Interviewer: The target is a phage tail assembly protein: MSSFTASRVVDIDGVELTVRELSVADVRKLMQEVSDQDLVNNVLFEDIRLSDLCLMTSVTKSQINDLRPSQLAKLLDACKEVNPHFFGMLGRLSKLHDKP

The starting minibinder is: SIPEWVRRRLYRKMARGVRILRKAKASGSAPSDPLKVAYGIRLLEDVLQVMAQYGEDEFTPEERELKREARSLLAEFQQ

In silico complex, binder last:
């Protein structure tokens, strides 16, 4: 059973990556900064941009480009476990009393 | 042409930004919740920048209508 702490190490095909809890400053940055026009960055995952992973983890842009979507999905799952309050907030913002 | 799953994700992200800004406009909450407004703006700007890379004929009428609302809301909040 994994421990839910301020940071966690995950292993993706022999590459160890650290997943960290965002600071309030990091949350503000993610909420405000427009990313580049790259389709895959913005669309591959519904919840976040790929570039957001660089703030939540030790993954680099180069490493993201070399990983498969299924591998990145495992990293994102770890991000959600380490940052449940951030992802919970995003979910609540998306459900603004509209019918589902 | 644009794959259906890509259009669906762009539409969902755009709809999320529209809902956030629509609620902020209705409640007059922009001064009291600037981070929420900034997030709505970011979502719409991210999506619109990607959509601009494709022709209008690659989107459905529904997608184009939501895009028009998104642009209108952005204009209201970025005066």
């Amino acid at each position: 059973m994994s421990s839910f702490t301020a940071s966690r190490v995950v292993d993706i095909d022999g590459v160890e990556l650290t997943v960290r809890e965002l600071s309030v400053a990091d949350v503000r940055k993610l909420m405000q900064e427009v990313s580049d026009q790259d389709l895959v960055n913005n669309v591959l995952f519904e919840d976040i941009r790929l570039s957001d992973l660089c703030l939540m983890t030790s993954v680099t842009k180069s490493q993201i480009n070399d990983l498969r979507p299924s591998q990145l999905a495992k990293l994102l799952d770890a991000c959600k476990e380490v940052n449940p309050h951030f992802f919970g907030m995003l979910g609540r913002l998306s459900k603004l009393h509209d019918k589902p | 042409s644009i794959p259906e799953w890509v259009r669906r994700r762009l539409y969902r992200k755009m709809a999320r930004g529209v809902r956030i800004l629509r609620k902020a406009k209705a409640s007059g909450s922009a001064p009291s919740d600037p981070l929420k407004v900034a997030y709505g703006i970011r979502l719409l700007e991210d999506v619109l920048q990607v959509m601009a890379q494709y022709g209008e004929d690659e989107f459905t009428p529904e997608e184009r209508e939501l895009k028009r609302e998104a642009r209108s809301l952005l204009a209201e909040f970025q005066q």

Designer: All structures and binding outcomes here are computed predictions, not experimental measurements.

Interviewer: The first trial is Q49N, where binder Gln49 rests against target Gln37. What happens?

Designer: Predicted binding is stronger, so this becomes the parent sequence, the design that substitutions build on. Asn49 keeps that contact and adds hydrogen bonds to target Ser35 and the Asp36 backbone. The shorter amide probably sits better against this loop.

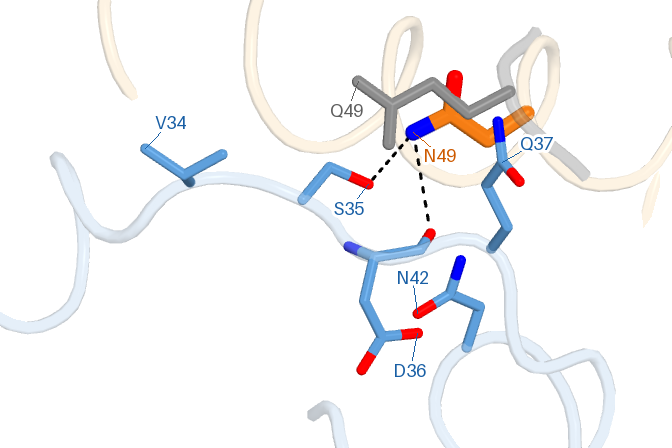
Q49N near target Val34 through Gln37 and Asn42, with the old side chain gray, the new orange and target residues blue. Each close-up shows one of several predicted models, with close polar atoms joined by dashes; the text goes by what most predictions agree on, which may be fewer bonds.

Interviewer: What about R9K, R12N and D46K together? Binder Arg9 hydrogen-bonds to the target backbone at Val43 and Leu44, while Arg12 and Asp46 form salt bridges with target Glu46 and Arg49, respectively.

Designer: That comes out far behind in the prediction and is discarded. The binder cannot be placed reliably, so its contacts are unknown. Lys46 might repel target Arg49, but no substitution is isolated.

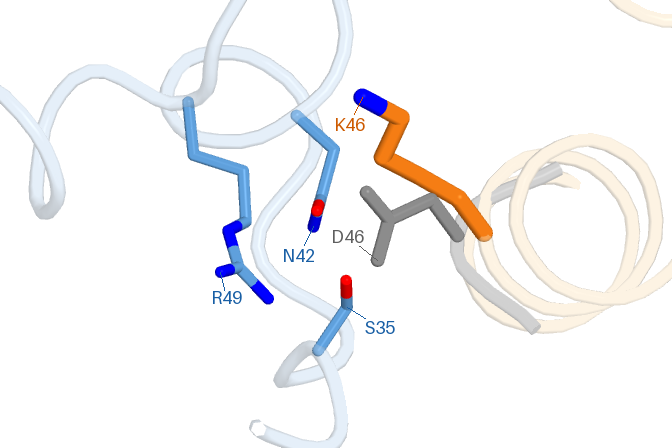
D46K beside target Ser35, Asn42 and Arg49.

Interviewer: Next come I20M, D33F and L35M. Binder Ile20 touches target Leu93, Asp33 has no consistent partner, and Leu35 meets target Val27, Met31 and Met89.

Designer: Predicted affinity increases, and all three join the parent sequence. Met20 reaches target Leu93 and Ser94, Met35 lies against target Met31, Met89 and Leu93, and Phe33 finds no lasting contact. Flexible methionines may follow this largely hydrophobic surface better, though the gain belongs to the set.

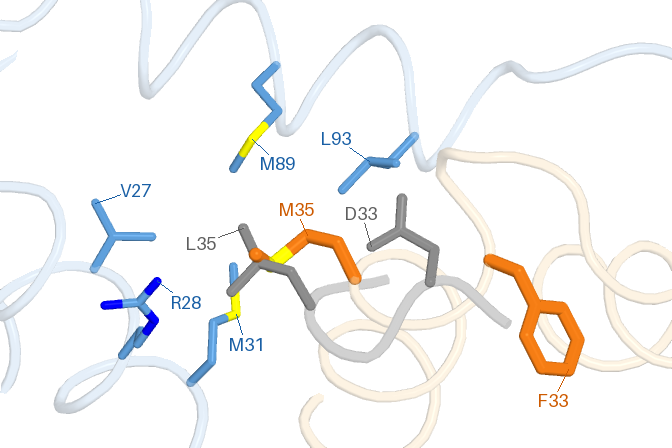
L35M and D33F with target Val27, Arg28, Met31, Met89 and Leu93.

Interviewer: And K23R, K36L, Y39F and L43Y? Binder Lys23 hydrogen-bonds to the target's Leu96 backbone, and Lys36 touches target Leu93. Tyr39 contacts target Met31, Leu90, Leu93 and the Asp47 backbone, while Leu43 has no regular partner.

Designer: The combination comes out ahead in the prediction and becomes the parent sequence. Arg23 hydrogen-bonds to the target backbone at Arg92 and Leu93, and Leu36 touches that same leucine. Phe39 nestles among target Leu30, Met31, Phe86, Met89 and Leu90, while Tyr43 takes over the bond to Asp47. Plausibly, one ring now fills a nonpolar pocket while the other serves its polar edge, but individual contributions are unresolved.

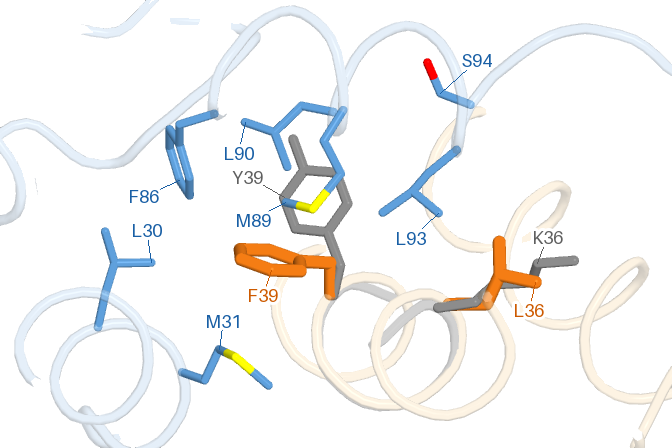
Y39F and K36L with target Leu30, Met31, Phe86, Met89, Leu90 and Leu93.

Interviewer: M35E puts a charge where binder Met35 touches target Met31, Met89 and Leu93. How does it fare?

Designer: Predicted binding is essentially unchanged, and Met35 stays. Glu35 touches the same residues, perhaps using its carbon stem while the charge faces water.

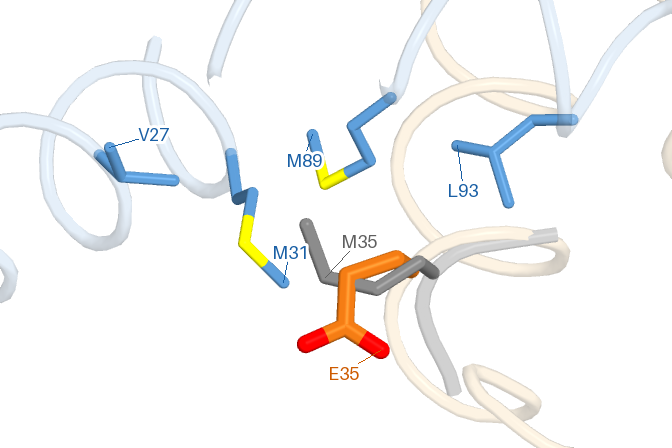
M35E near target Val27, Met31, Met89 and Leu93.

Interviewer: Now take R9G, F39M, Y43F and S72A. Binder Arg9 runs along target Val43 through Glu46, Phe39 occupies the pocket, Tyr43 bonds to target Asp47, and Ser72 makes no steady contact.

Designer: Predicted binding is much weaker, so none is kept. Met39 retains only target Leu30 and Leu90, while Gly9 and Phe43 lose their hydrogen bonds and merely graze the target. A less filled pocket and missing polar anchors could both contribute.

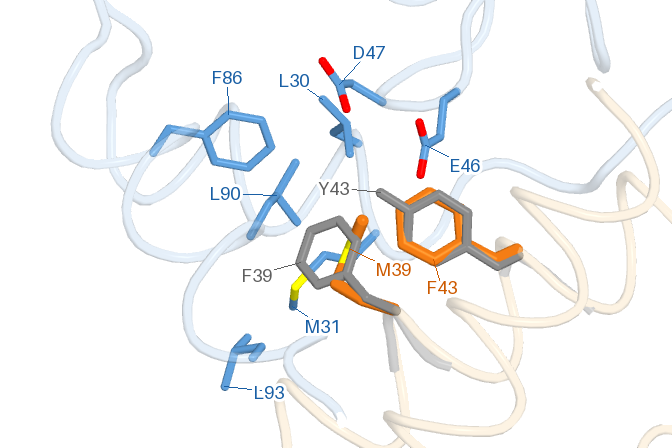
F39M and Y43F with target Leu30, Met31, Glu46, Asp47, Phe86 and Leu90.

Interviewer: Another trial combines R9M, F39V, R42E and Q53Y. Besides the loop contacts of binder Arg9 and the pocket contacts of Phe39, this involves Arg42, which bonds to the target's Leu30 backbone and pairs with its Asp52, and Gln53, which bonds to the target's Gln37 backbone.

Designer: Predicted affinity decreases sharply, and the parent sequence stands. No dependable arrangement of the complex emerges. Valine may be too small for the pocket, and Glu42 may repel target Asp52, but these are guesses from chemistry.

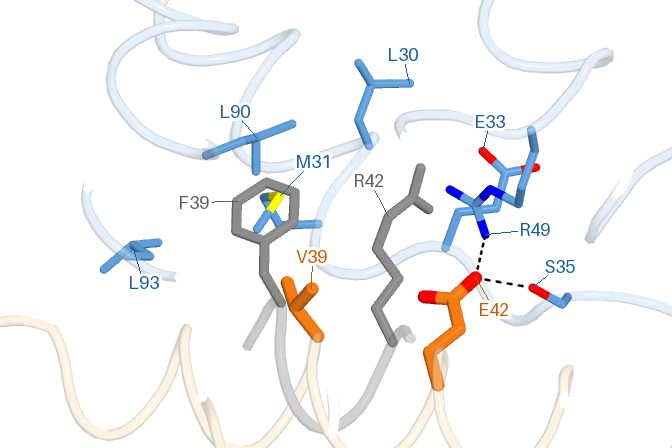
F39V and R42E with target Leu30, Met31, Glu33, Arg49, Leu90 and Leu93.

Interviewer: What does R9G do alone, given the arginine's hydrogen bonds to target Val43 and Leu44?

Designer: It comes out about level in the prediction, and Arg9 is retained. Gly9 only brushes target Val43, so those bonds appear dispensable. The earlier loss involving R9G therefore probably depends on its companions, most plausibly F39M or Y43F.

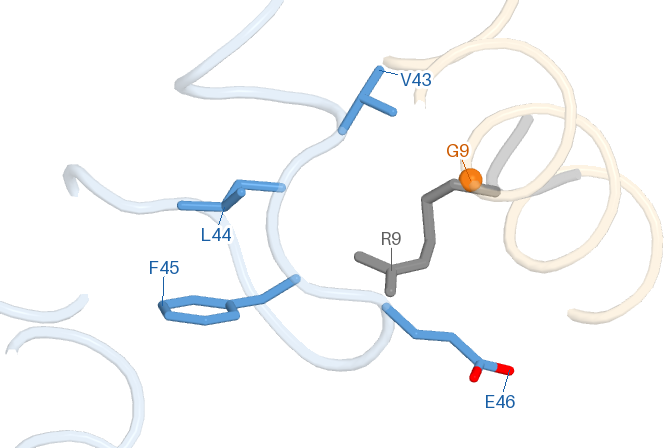
R9G beside target Val43, Leu44, Phe45 and Glu46.

Interviewer: Consider R23I, S32L and Q53Y. Binder Arg23 bonds to the target backbone at Arg92 and Leu93, Ser32 skims that leucine, and Gln53 bonds to target Gln37.

Designer: Together they are predicted to destabilize the complex, and they are dropped. Ile23 touches target Leu96, Leu32 meets target Leu93, and Tyr53 preserves the bond to Gln37. Losing the arginine's hydrogen bonds may be the cost, although binder Phe39 also slips away from target Leu30 and Met89.

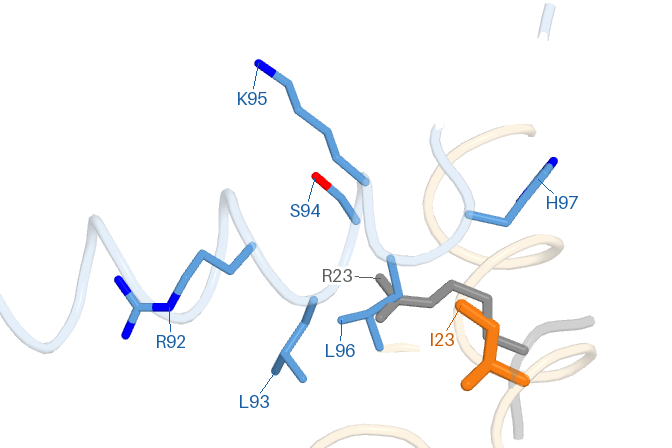
R23I alongside target Arg92 through His97.

Interviewer: And R12A, where binder Arg12 forms a salt bridge with target Glu46?

Designer: Predicted affinity holds about steady, leaving the parent sequence as it is. Ala12 hardly reaches the glutamate. Salt bridges often add little when water competes for the charges, which may apply here.

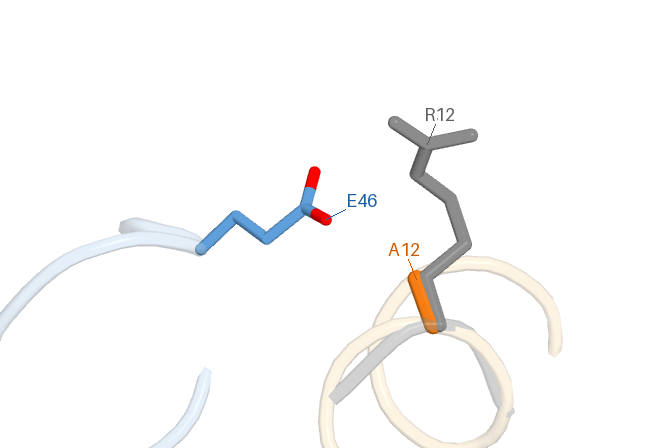
R12A opposite target Glu46.

Interviewer: Binder Val50 sits against target Leu39, Asn42 and Val43. What follows from V50Y?

Designer: Predicted binding is reduced, so valine stays. Tyr50 touches only target Leu39, and binder Trp5, Arg9 and Leu10 lose contacts too. The ring is probably too bulky and shifts the neighboring helix away from the target.

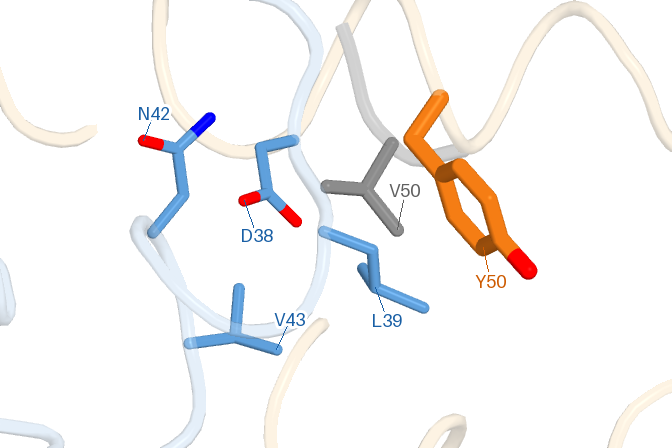
V50Y with target Asp38, Leu39, Asn42 and Val43.

Interviewer: How about L10I, A15T and Y54F? Binder Leu10 touches target Val43, Ala15 has no stable partner, and Tyr54 leans on target Leu39.

Designer: There is no clear change in predicted binding, and none carries forward. Ile10 loses its contact, while Phe54 still meets target Leu39, suggesting that the hydroxyl is unnecessary. Binder Phe39 again leaves target Leu30 and Met89, so that shift alone seems tolerable.

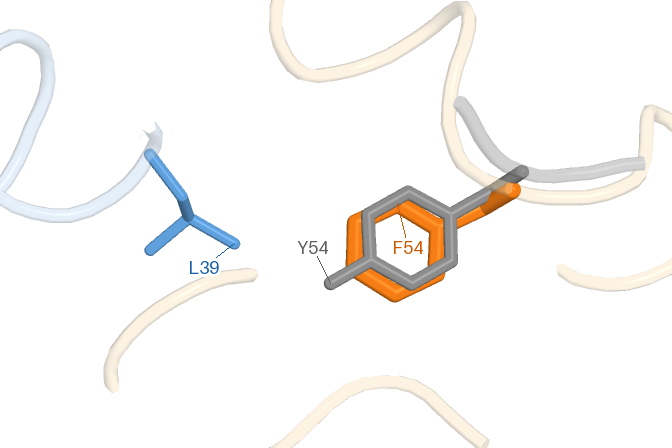
Y54F next to target Leu39.

Interviewer: N49H replaces the binder asparagine that bonds to target Ser35 and Asp36. What is the result?

Designer: The two are roughly tied in the prediction, and Asn49 remains. His49 makes the same hydrogen bonds and still touches target Gln37, which likely explains the tie.

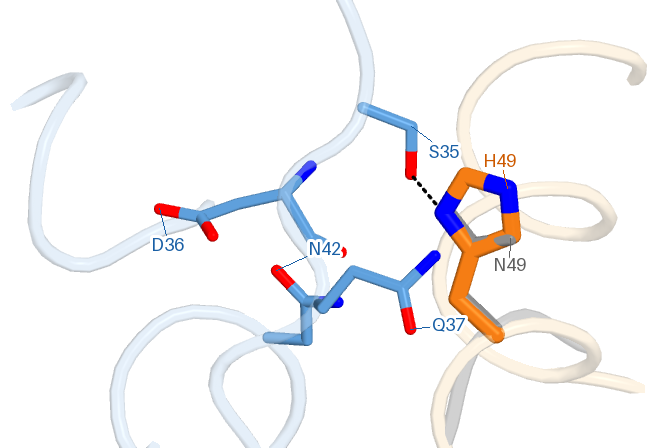
N49H near target Ser35, Asp36, Gln37 and Asn42.

Interviewer: M35L restores the binder's original leucine where methionine contacts target Met31, Met89 and Leu93. Does it matter?

Designer: Predicted binding is about the same, so the parent sequence keeps Met35. Leu35 holds target Met31 and Leu93. With leucine, methionine and glutamate all comparable here, the position looks permissive.

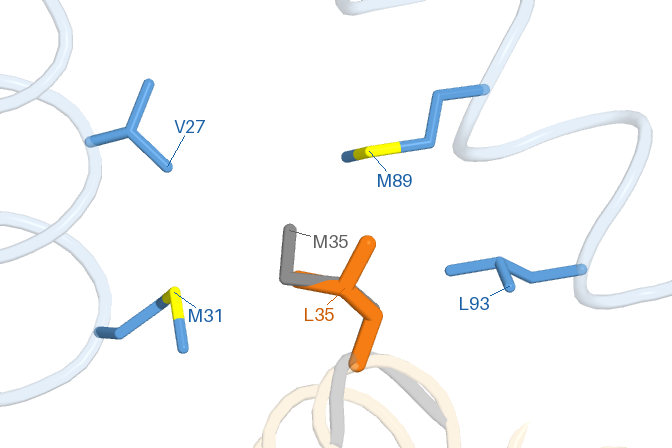
M35L with target Val27, Met31, Met89 and Leu93.

Interviewer: M20I, R23K, F39Y and N49Q also restore starting residues. Binder Met20 touches target Leu93 and Ser94, Arg23 bonds to target Arg92 and Leu93, Phe39 sits in the pocket, and Asn49 bonds to target Ser35 and Asp36.

Designer: This set falls far behind in the prediction and is not adopted. Ile20 keeps only target Leu93, Lys23 scarcely makes contact, and Gln49 loses the hydrogen bonds. Tyr39 reaches target Met31, Phe86 and Leu90, where its hydroxyl may be awkward to bury. The first trial suggests N49Q contributes, but the shares cannot be separated.

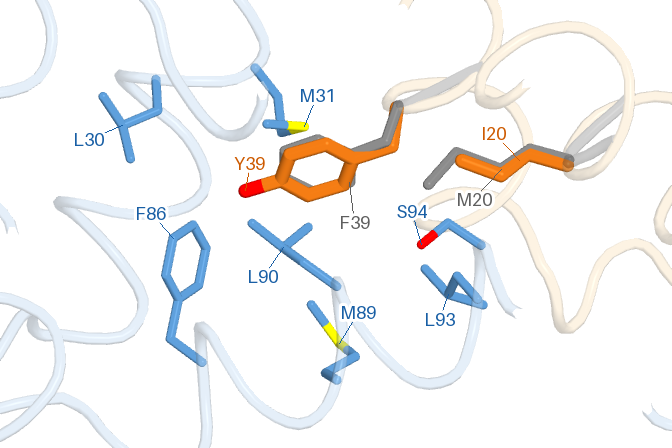
F39Y and M20I with target Leu30, Met31, Phe86, Leu90, Leu93 and Ser94.

Interviewer: What of D46Y? Binder Asp46 hydrogen-bonds to target Ser35 and Asn42 and forms a salt bridge with target Arg49.

Designer: Predicted binding is greatly reduced, and Asp46 stays. Tyr46 gives up those bonds to lie against target Leu39, Asn42 and Val43, while the binder's first helix loses some packing. A large ring apparently cannot replace a compact acid in this polar site.

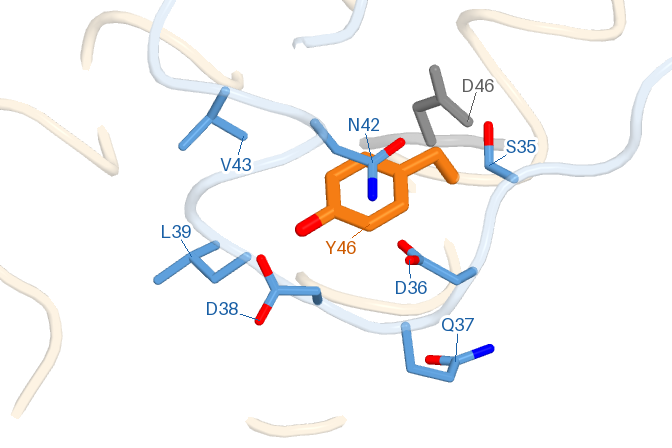
D46Y near target Ser35 through Leu39, Asn42 and Val43.

Interviewer: Which design is best overall?

Designer: The parent sequence from the fourth trial, with I20M, K23R, D33F, L35M, K36L, Y39F, L43Y and Q49N. Its modelled interface is confident, and its predicted binding is far stronger than the starting design's: SIPEWVRRRLYRKMARGVRMLRRAKASGSAPSFPMLVAFGIRYLEDVLNVMAQYGEDEFTPEERELKREARSLLAEFQQ

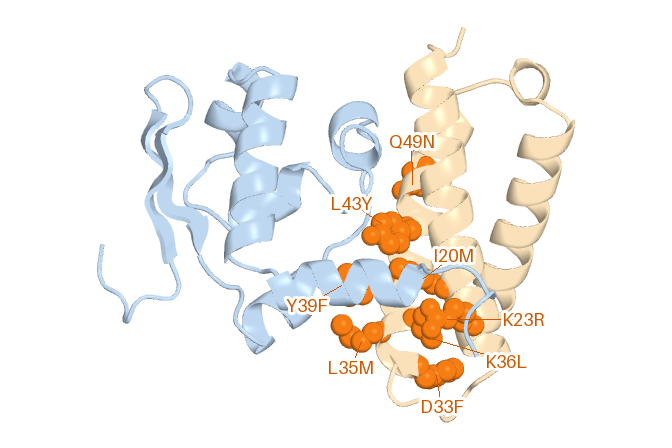
The whole final complex, with the target pale blue, the binder pale orange and side chains that differ from the start as orange spheres.

Interviewer: So what does this target want from a binder?

Designer: The clearest evidence concerns the binder's second helix. The predictions favor aspartate at 46, facing target Ser35 and Arg49, asparagine or histidine at 49, bonding to target Ser35 and Asp36, and a compact hydrophobic residue such as valine at 50.

From grouped substitutions, and so less certainly, they favor binder Phe39 in the nonpolar pocket, Met20 and Leu36 against target Leu93, and Tyr43, Arg23 and Arg42 bonding to the target backbone. Binder positions 9, 12 and 35 each tolerate change, so a visible contact need not be an essential one. The predictions argue against bulky rings at 46 or 50 and, more tentatively, against reversing the charge at 42 or 46, shrinking Phe39, or removing the hydrogen-bond donors at 23 and 43.